# Substitutions in an antibody Fv against a Thermococcus protein

The target was the Nitrosopumilus output domain-containing protein from Thermococcus.

Target sequence, possibly a single domain: MKAELNRALIVATAKELLSQFGPHFLPTLEAYLRAKYNATLEIAGEDPAKFYRAVEELFGEFGASMFFYNLLMELHLKPDKRDKETVIALLKKFAGVEDGE

Starting Fv, numbered sequentially along each chain: VH: QITLKESGPTLVKPTQTLTLTCTVSGFSLKVHMVHWIRQPPGKALEWLGVIYALGEPDYNAAFMSRLTITKDNSKNQVVLTMNNMDPVDTATYYCAREDFINLTIDYWGQGTLVTVSS VL: DIQMTQSPSSLSASVGDRVTITCKASQDIGDLLAWYQQKPGKAPKLLIYDASNRFTGVPDRFSGSGYGTDFTFTISSLQPEDIATYFCQQDYSTEYTFGQGTKLEIK

A model of the two together, with the target as the first chain:
């Protein structure tokens, strides 16, 4: 299913970006997701809003902006606004988890 | 201090391959995208392409058959290769950084004039 | 391709004048438009992003406005150091396109 492929692509791209930023970013985020949200990195495709919150909590507003802008651009999802609501909406639409909010 | 500087040959013969290097300082290619843009004399700027944080390029469709953009994060270098140069490709070539906060190009190199003639 | 049509192509004004330059997009780009200043032999410098936001360190006399297809760049009181070419850029599409520029001279 296209939505399942797109979710996997979000997760794979996120892993690649975090690994490139430095050796500790991916393990730190994975540990944080497990400890606070009882989740794995699969949440990036399953619940983009929760994923955004986790990244922002761990890396701050600046770190989240850096990570998500690169993530969106790698996925060819150029945002038309800078706010987190736009980022989350684009990821939800791409992942097929949009609920008509 | 954020800087970008283009380097390479200033004169190229028709049919030859142009190779330009953009050397960056004050920011990381691991997180910032870099664009290549050119300006023919007396004409508007033309976007050529970008290299993303993960090293994937994206190209202007009009040039994609002739362009290759690569980078080396550890050397702080982005490289443009353009095949089969023609006199119409005479231009000032710029590299420029995209800012992920403002979502726009914020810093440009000074540019290098490349002349294509026999 | 999103075409950016800029006017005028050149402009002559006196110190203290209000200067207005326009840029028109061939389709709706929201507010995703930037303005640059380029002096001869120098790198372009970002002045305005998102149609109306001044970049860091840009003097208050520079401003921008617009939404959709019609955009305006204004210098409220022209200074001698403002001699340059000014151009707009749409930031809506990854395939960026630019206005042809407005050459500003002081008489």
């Amino acid at each position: 299913m296209k939505a399942e492929l797109n979710r996997a692509l979000i997760v794979a791209t996120a892993k690649e970006l975090l690994s490139q930023f430095g050796p500790h970013f991916l393990p730190t985020l994975e540990a944080y997701l497990r400890a606070k949200y009882n989740a794995t990195l699969e949440i990036a495709g399953e619940d983009p809003a929760k994923f955004y919150r986790a990244v922002e909590e761990l890396f701050g507003e600046f770190g989240a902006s850096m990570f998500f802008y690169n993530l969106l651009m790698e996925l060819h999802l150029k945002p038309d606004k800078r706010d987190k609501e736009t980022v989350i909406a684009l990821l939800k639409k791409f992942a097929g988890v949009e609920d008509g909010e | 201090q954020i800087t970008l500087k283009e380097s390479g040959p200033t004169l190229v013969k028709p049919t030859q391959t142009l190779t330009l290097t953009c050397t960056v300082s004050g920011f990381s290619l691991k997180v910032h995208m870099v664009h290549w843009i050119r300006q023919p004399p007396g004409k508007a700027l033309e976007w050529l392409g970008v290299i993303y944080a993960l090293g994937e390029p994206d190209y202007n469709a009009a040039f994609m058959s002739r362009l290759t953009i690569t980078k080396d994060n550890s050397k702080n270098q982005v490289v443009l290769t353009m095949n089969n140069m023609d006199p119409v490709d005479t231009a000032t070539y710029y590299c420029a950084r995209e800012d992920f906060i403002n979502l726009t190009i914020d810093y440009w190199g000074q540019g290098t004039l490349v002349t294509v003639s026999s | 391709d999103i075409q950016m049509t800029q006017s005028p192509s050149s402009l002559s004004a006196s110190v203290g004048d209000r200067v207005t330059i326009t840029c028109k997009a061939s389709q709706d780009i929201g507010d995703l438009l930037a303005w640059y200043q380029q002096k001869p032999g120098k790198a372009p410098k970002l002045l305005i992003y998102d149609a109306s936001n001044r970049f860091t360190g840009v003097p208050d006399r520079f401003s921008g406005s617009g939404y959709g297809t019609d955009f305006t760049f204004t210098i409220s009181s022209l200074q001698p150091e403002d001699i340059a070419t000014y151009f707009c850029q749409q930031d809506y599409s990854t395939e960026y396109t630019f206005g042809q520029g407005t050459k500003l001279e002081i008489k």

All structures and effects were derived from computed predictions, not from measurement.

## H:F100L + H:T104K + L:Y96F

The predicted affinity conferred by H:F100L + H:T104K + L:Y96F trailed far behind that of the parent sequence, meaning the best design so far. (H: and L: mark the heavy and light chains; target residues have no prefix.) In CDR-H3, H:F100 had packed against F62, M66 and Y69, whereas H:T104 only grazed R82 and L:Y96 only grazed K78. Loss of the H:F100 ring was a plausible cause, but the mutant could not be placed reliably on the target.

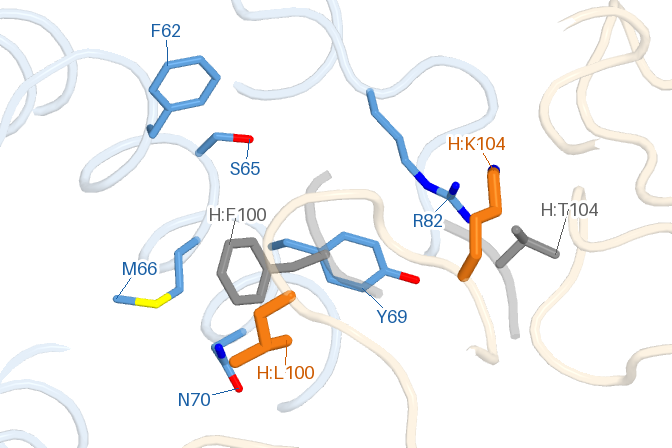
H:F100L and H:T104K, with old side chains in gray, new ones in orange and target residues, including F62, M66, Y69 and R82, in blue. These views use one predicted model apiece and draw its polar contacts as dashes; some don't hold up in repeat predictions, and the text doesn't count them.

## H:F100T + H:I101L + L:D91S

Introduced into the binder, H:F100T + H:I101L + L:D91S severely compromised the computed affinity. H:F100 and H:I101 had both rested on F62, while L:D91 in CDR-L3 held K78 through a salt bridge and a backbone hydrogen bond. No dependable complex emerged, so lost hydrophobic surface and lost charge both remained possible explanations.

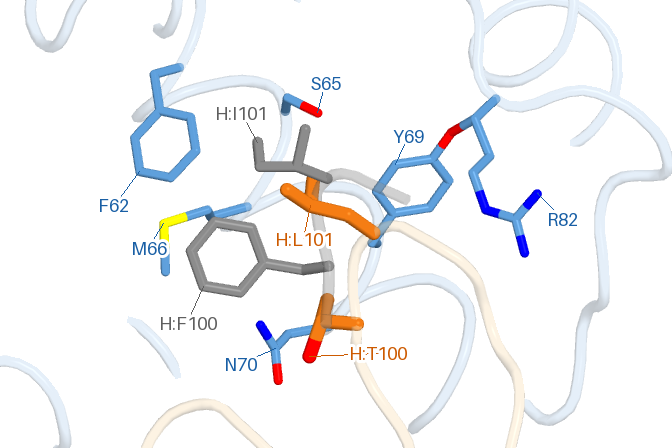
H:F100T and H:I101L beside target F62, M66 and Y69.

## H:E98L + H:L103I + L:L32F

Carrying H:E98L + H:L103I + L:L32F, the binder was predicted to bind far worse than the parent sequence. H:E98 had hydrogen-bonded to Y69, H:L103 had lain against Y69 and R82, and L:L32 against D80. A leucine side chain cannot form glutamate's hydrogen bonds, although an uncertain binding mode and simultaneous changes left the cause open.

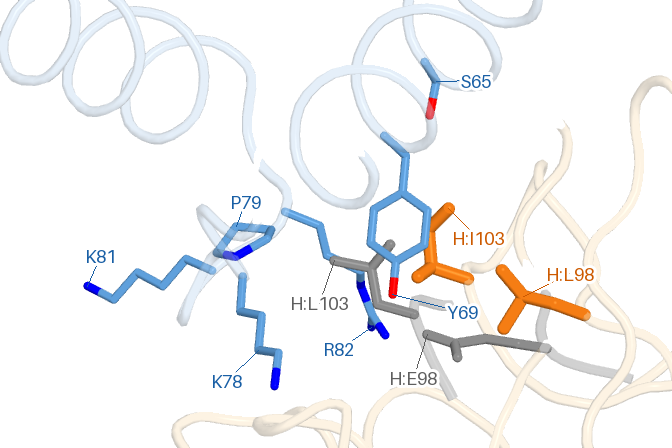
H:L103I and H:E98L near target Y69, K78 and R82.

## H:M33F + H:N102I + L:Y96P

The H:M33F + H:N102I + L:Y96P mutant showed poorer predicted binding. H:M33 in CDR-H1 had fitted against Y69, N70 and M73, and the H:N102 backbone had bonded to R82. A rigid ring might have fitted that helix less well than flexible methionine, or proline might have distorted CDR-L3, but the structure was too uncertain to tell.

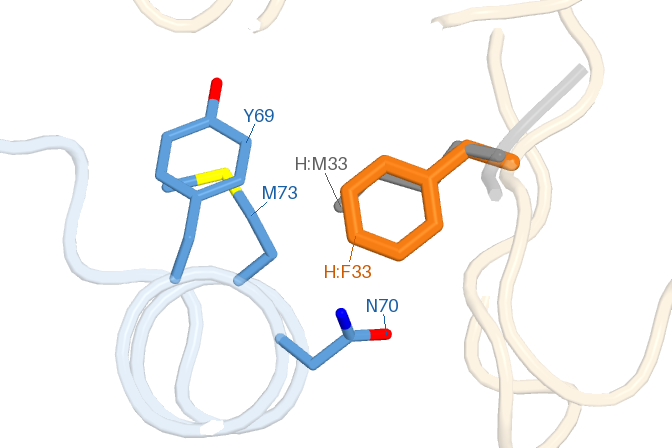
H:M33F facing target Y69, N70 and M73.

## H:N102E

The modelled affinity conferred by H:N102E fell far below that of the parent sequence. This CDR-H3 residue had bonded to R82 through its backbone, which glutamate could in principle also do, yet no convincing complex was obtained. The contacts did not explain the loss; an added negative charge near arginine evidently guaranteed no benefit.

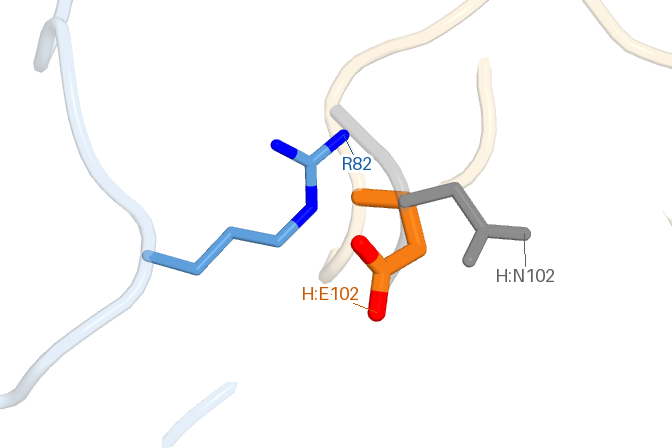
H:N102E laid onto the parent's pose beside target R82.

## L:Y96N

Introduced into CDR-L3, L:Y96N left the predicted affinity roughly conserved. Tyrosine had only brushed K78, and asparagine made no consistent contact, while H:D58 gained a hydrogen bond to target H76. The ring appeared to contribute little in this background, and the parent sequence was retained.

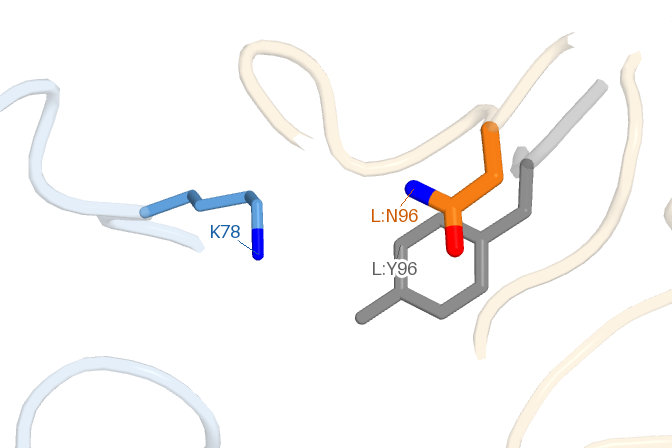
L:Y96N near target K78.

## H:K30N + H:M33Y + H:L54T

Carrying H:K30N + H:M33Y + H:L54T, the binder was expected to bind worse than the parent sequence. H:K30 had engaged Q20, and H:L54 in CDR-H2 had nestled among E16, L17, Q20 and E74. Threonine perhaps underfilled that site, and an aromatic ring again replaced H:M33 beside Y69 and M73. Without a trustworthy structure, neither could be singled out.

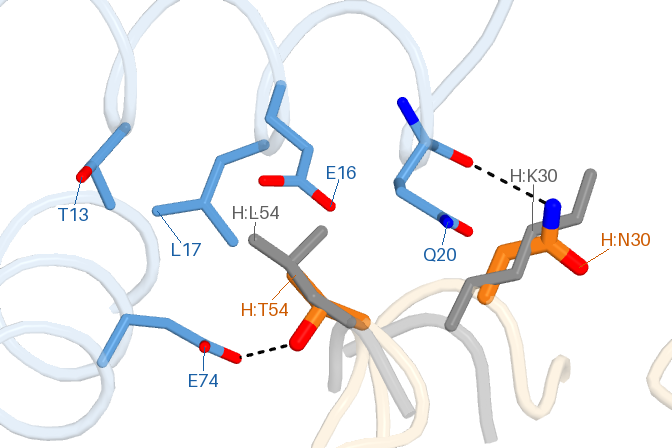
H:L54T and H:K30N with target E16, L17, Q20 and E74.

## L:D50S

The L:D50S mutant showed much poorer computed binding. The CDR-L2 aspartate had formed a salt bridge with R82, which neutral serine cannot supply, and the mutant had no well-defined placement. As the only substitution, it suggested that this charge pair was an important anchor.

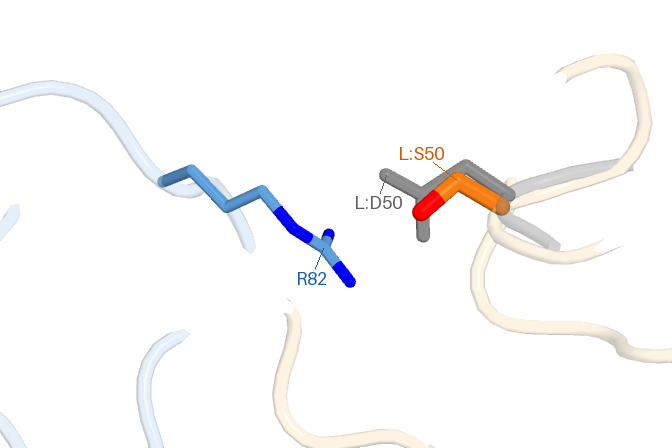
L:D50S superimposed on the parent's pose next to target R82.

## H:Y52V + H:E98R + L:L32Y

The affinity predicted for H:Y52V + H:E98R + L:L32Y trailed that of the parent sequence by a wide margin. Valine removed a ring that had covered M73 and E74, arginine reversed the charge beside Y69, and tyrosine added bulk near D80. Any of these could have contributed, and the bound arrangement remained unresolved.

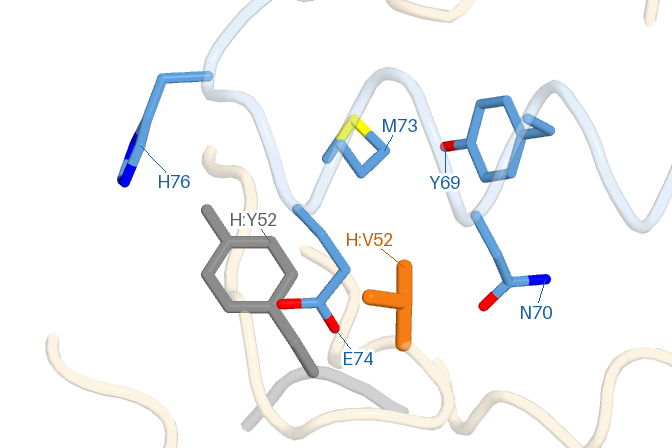
H:Y52V opposite target M73, E74 and H76.

## H:L54Y

Introduced alone, H:L54Y sharply reduced the modelled affinity. Leucine had packed between E16, L17, Q20 and E74 while its backbone bonded to E74. The larger, more polar tyrosine probably did not fit there, although no reliable structure was available to confirm this.

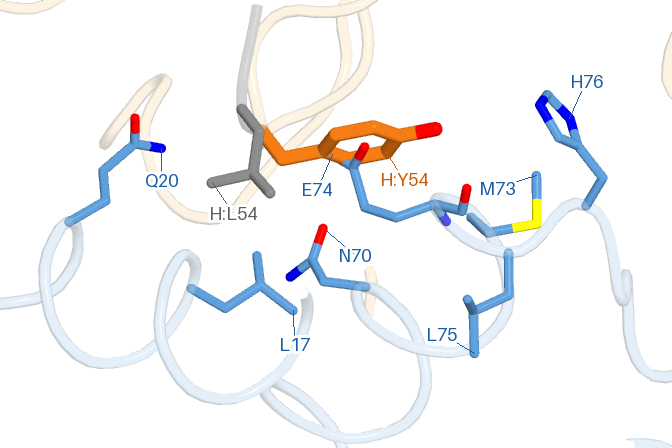
H:L54Y laid onto the parent's pose among target L17, Q20 and E74.

## H:A53Y

Carrying H:A53Y, the binder was predicted to bind much more weakly than the parent sequence. The H:A53 backbone had hydrogen-bonded to Q20 and E74, bringing CDR-H2 close to the target. The mutant's placement was doubtful, but a bulky ring may have obstructed that close approach.

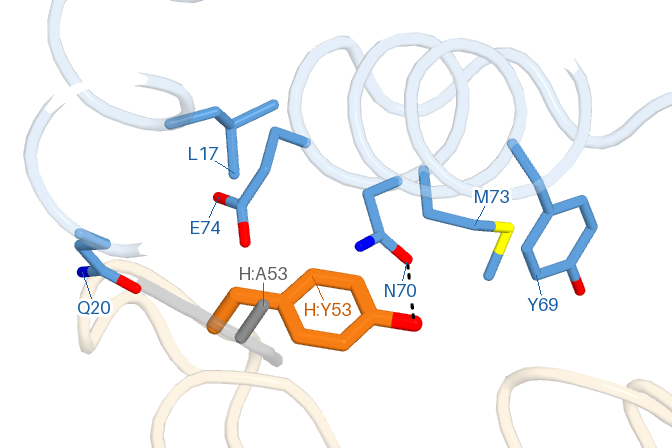
H:A53Y amid target L17, Q20, N70 and E74.

## H:L103Q

The H:L103Q mutant showed far better predicted binding and became the parent sequence. Glutamine preserved leucine's packing against Y69 and R82 and added a backbone hydrogen bond to R82, while L:Y96 gained a hydrogen bond to K78. A polar side chain of similar size may have suited this charged neighborhood and let CDR-H3 settle more favorably.

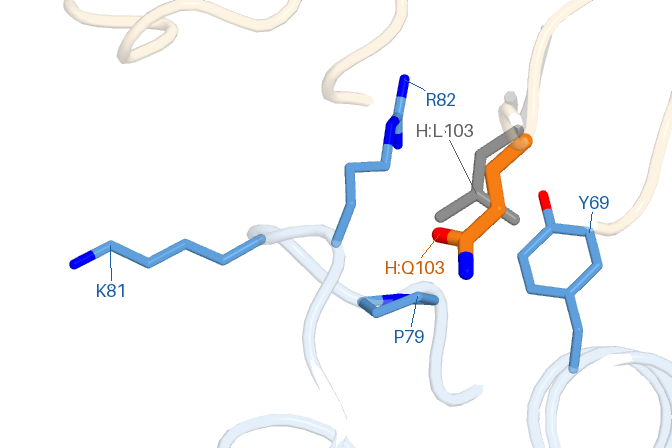
H:L103Q with target Y69, P79 and R82.

## H:E56S

The computed affinity conferred by H:E56S exceeded that of the parent sequence, and the substitution was carried forward with H:L103Q. In CDR-H2, glutamate had scarcely reached E74, whereas serine hydrogen-bonded to it. Replacing a like charge with a small hydroxyl probably relieved repulsion. This apparently outweighed losses at R82: the H:Q103 backbone bond, packing by L:D50 and a salt bridge from L:D91.

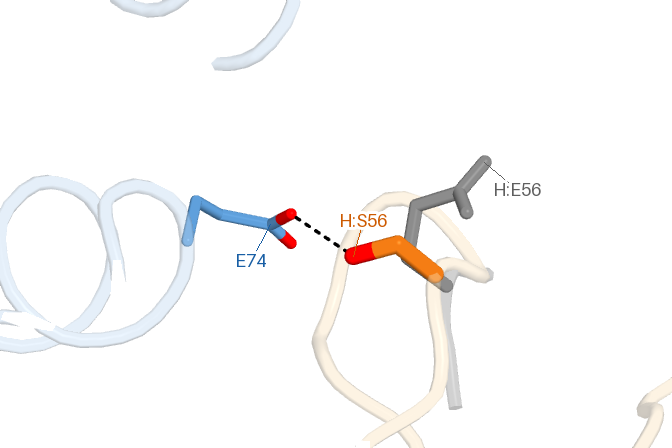
H:E56S beside target E74.

## L:S93W

Introduced into CDR-L3, L:S93W greatly compromised the expected affinity. Serine had only skimmed K78; tryptophan packed against Y69, L72, M73 and P79, and the Fv shifted. H:S56 gained a hydrogen bond to target H76, H:Q103 one to R82, and H:D58 a salt bridge to K78. However, H:K30 lost its backbone bond to Q20, and H:V31 lost its M66 packing and its bond to N70. The new contacts seemed a poor exchange for this CDR-H1 anchorage.

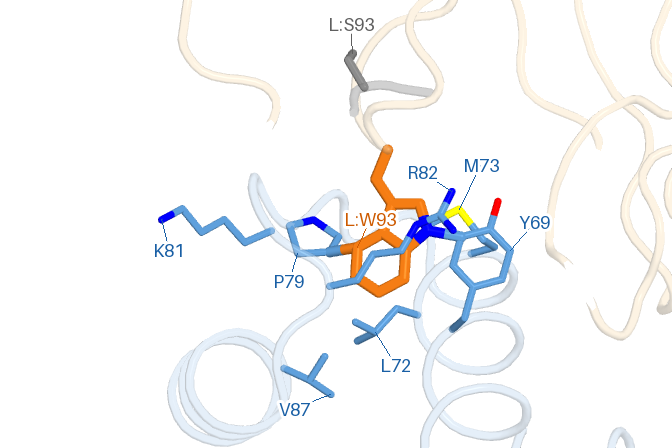
L:S93W, with the old binder laid onto the new pose, near target Y69, L72, M73 and P79.

## H:A53L

Carrying H:A53L, the binder was modelled as binding worse than the parent sequence. Leucine kept the backbone bonds to Q20 and E74 and reached L17, F21 and N70, while other residues gained contacts with D80 and R82. Yet H:V31 again lost its M66 packing and N70 bond, and H:M33 no longer packed against Y69. Extra bulk here probably disturbed neighboring CDR-H1, consistent with the larger penalty for tyrosine.

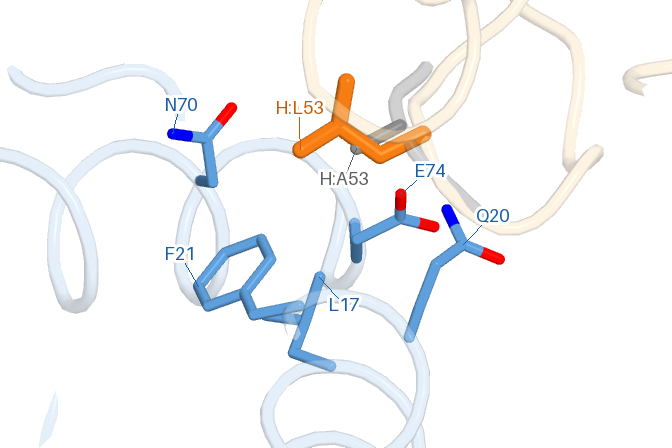
H:A53L among target L17, F21 and N70.

## H:F100Y

The H:F100Y mutant showed essentially unchanged predicted binding and was not adopted. Phenylalanine had contacted F62, S65, M66 and Y69, whereas tyrosine retained only M66 and Y69. An aromatic ring over those residues thus appeared sufficient, with no net gain from the hydroxyl.

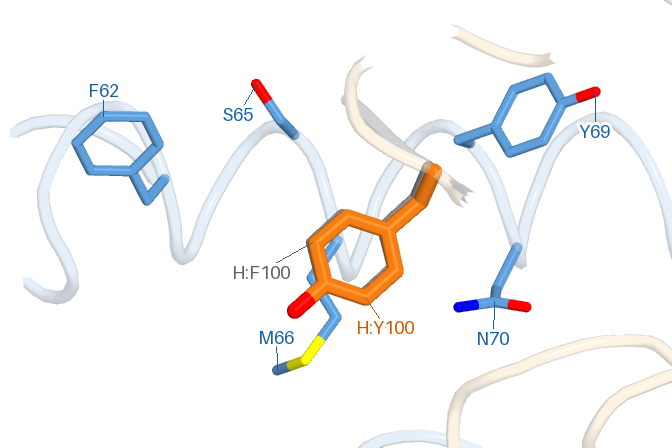
H:F100Y beside target F62, S65, M66 and Y69.

## H:N102I + L:G30N + L:L32M

The predicted affinity conferred by H:N102I + L:G30N + L:L32M surpassed that of the parent sequence, and all were kept. H:N102 had by now only marginal contact with R82, whereas H:I102 bonded to it through the backbone. In CDR-L1, L:N30 hydrogen-bonded to the D80 backbone where glycine had made no lasting contact, and L:M32 preserved the packing on D80. Elsewhere, L:Y92 gained packing on D80 and L:D50 on R82, while L:D91 lost its salt bridge to K78.

A closer fit around this target loop may explain the gain, but no single substitution could be credited. H:N102I had also appeared, with other partners, in a mutant predicted to bind worse.

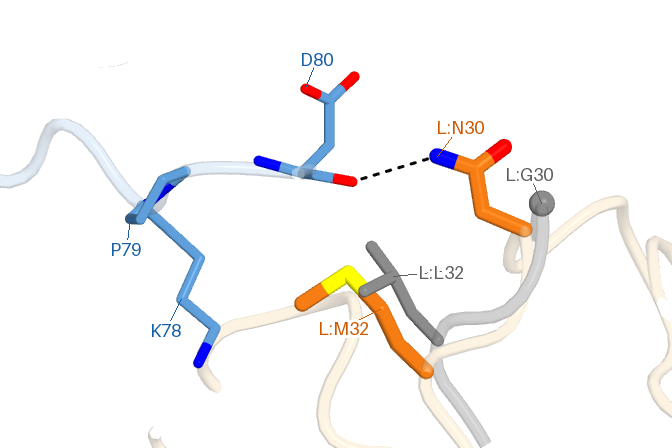
L:L32M and L:G30N alongside target K78, P79 and D80.

## H:E56S + H:N102I + H:L103Q + L:G30N + L:L32M

The best design combined these substitutions. Its interface was modelled with confidence, and it was predicted to bind far better than the starting Fv.

Final sequence: VH: QITLKESGPTLVKPTQTLTLTCTVSGFSLKVHMVHWIRQPPGKALEWLGVIYALGSPDYNAAFMSRLTITKDNSKNQVVLTMNNMDPVDTATYYCAREDFIIQTIDYWGQGTLVTVSS VL: DIQMTQSPSSLSASVGDRVTITCKASQDINDMLAWYQQKPGKAPKLLIYDASNRFTGVPDRFSGSGYGTDFTFTISSLQPEDIATYFCQQDYSTEYTFGQGTKLEIK

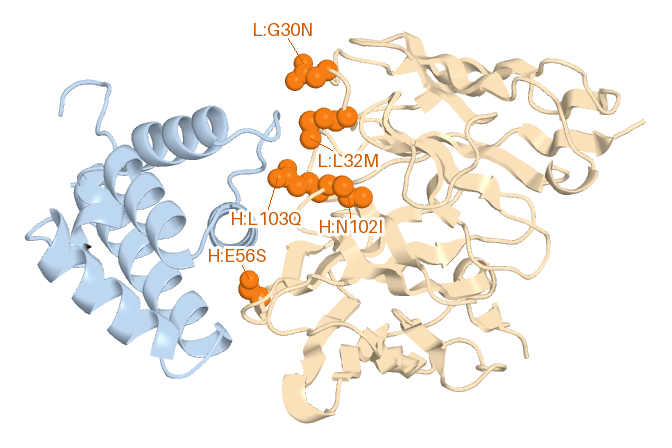
The final complex, with the target pale blue, the binder pale orange and side chains that differ from the start as orange spheres.

On the target's helices, the predictions favored an aromatic ring at H:100 over M66 and Y69, small alanine at H:53, leucine at H:54 and a small, neutral hydrogen-bonding residue at H:56 facing E74. H:M33, H:Y52 and H:E98 completed this surface, although they were changed only in combinations.

At the K78–R82 loop, they favored aspartate at L:50 to pair with R82 and glutamine at H:103. Isoleucine at H:102, asparagine at L:30 and methionine at L:32 were favored as a set.

The predictions disfavored bulky replacements at H:53, H:54 and L:93, glutamate at H:56 or H:102, and loss of the L:50 charge. They also disfavored added packing that came at the expense of the H:V31 contacts with M66 and N70.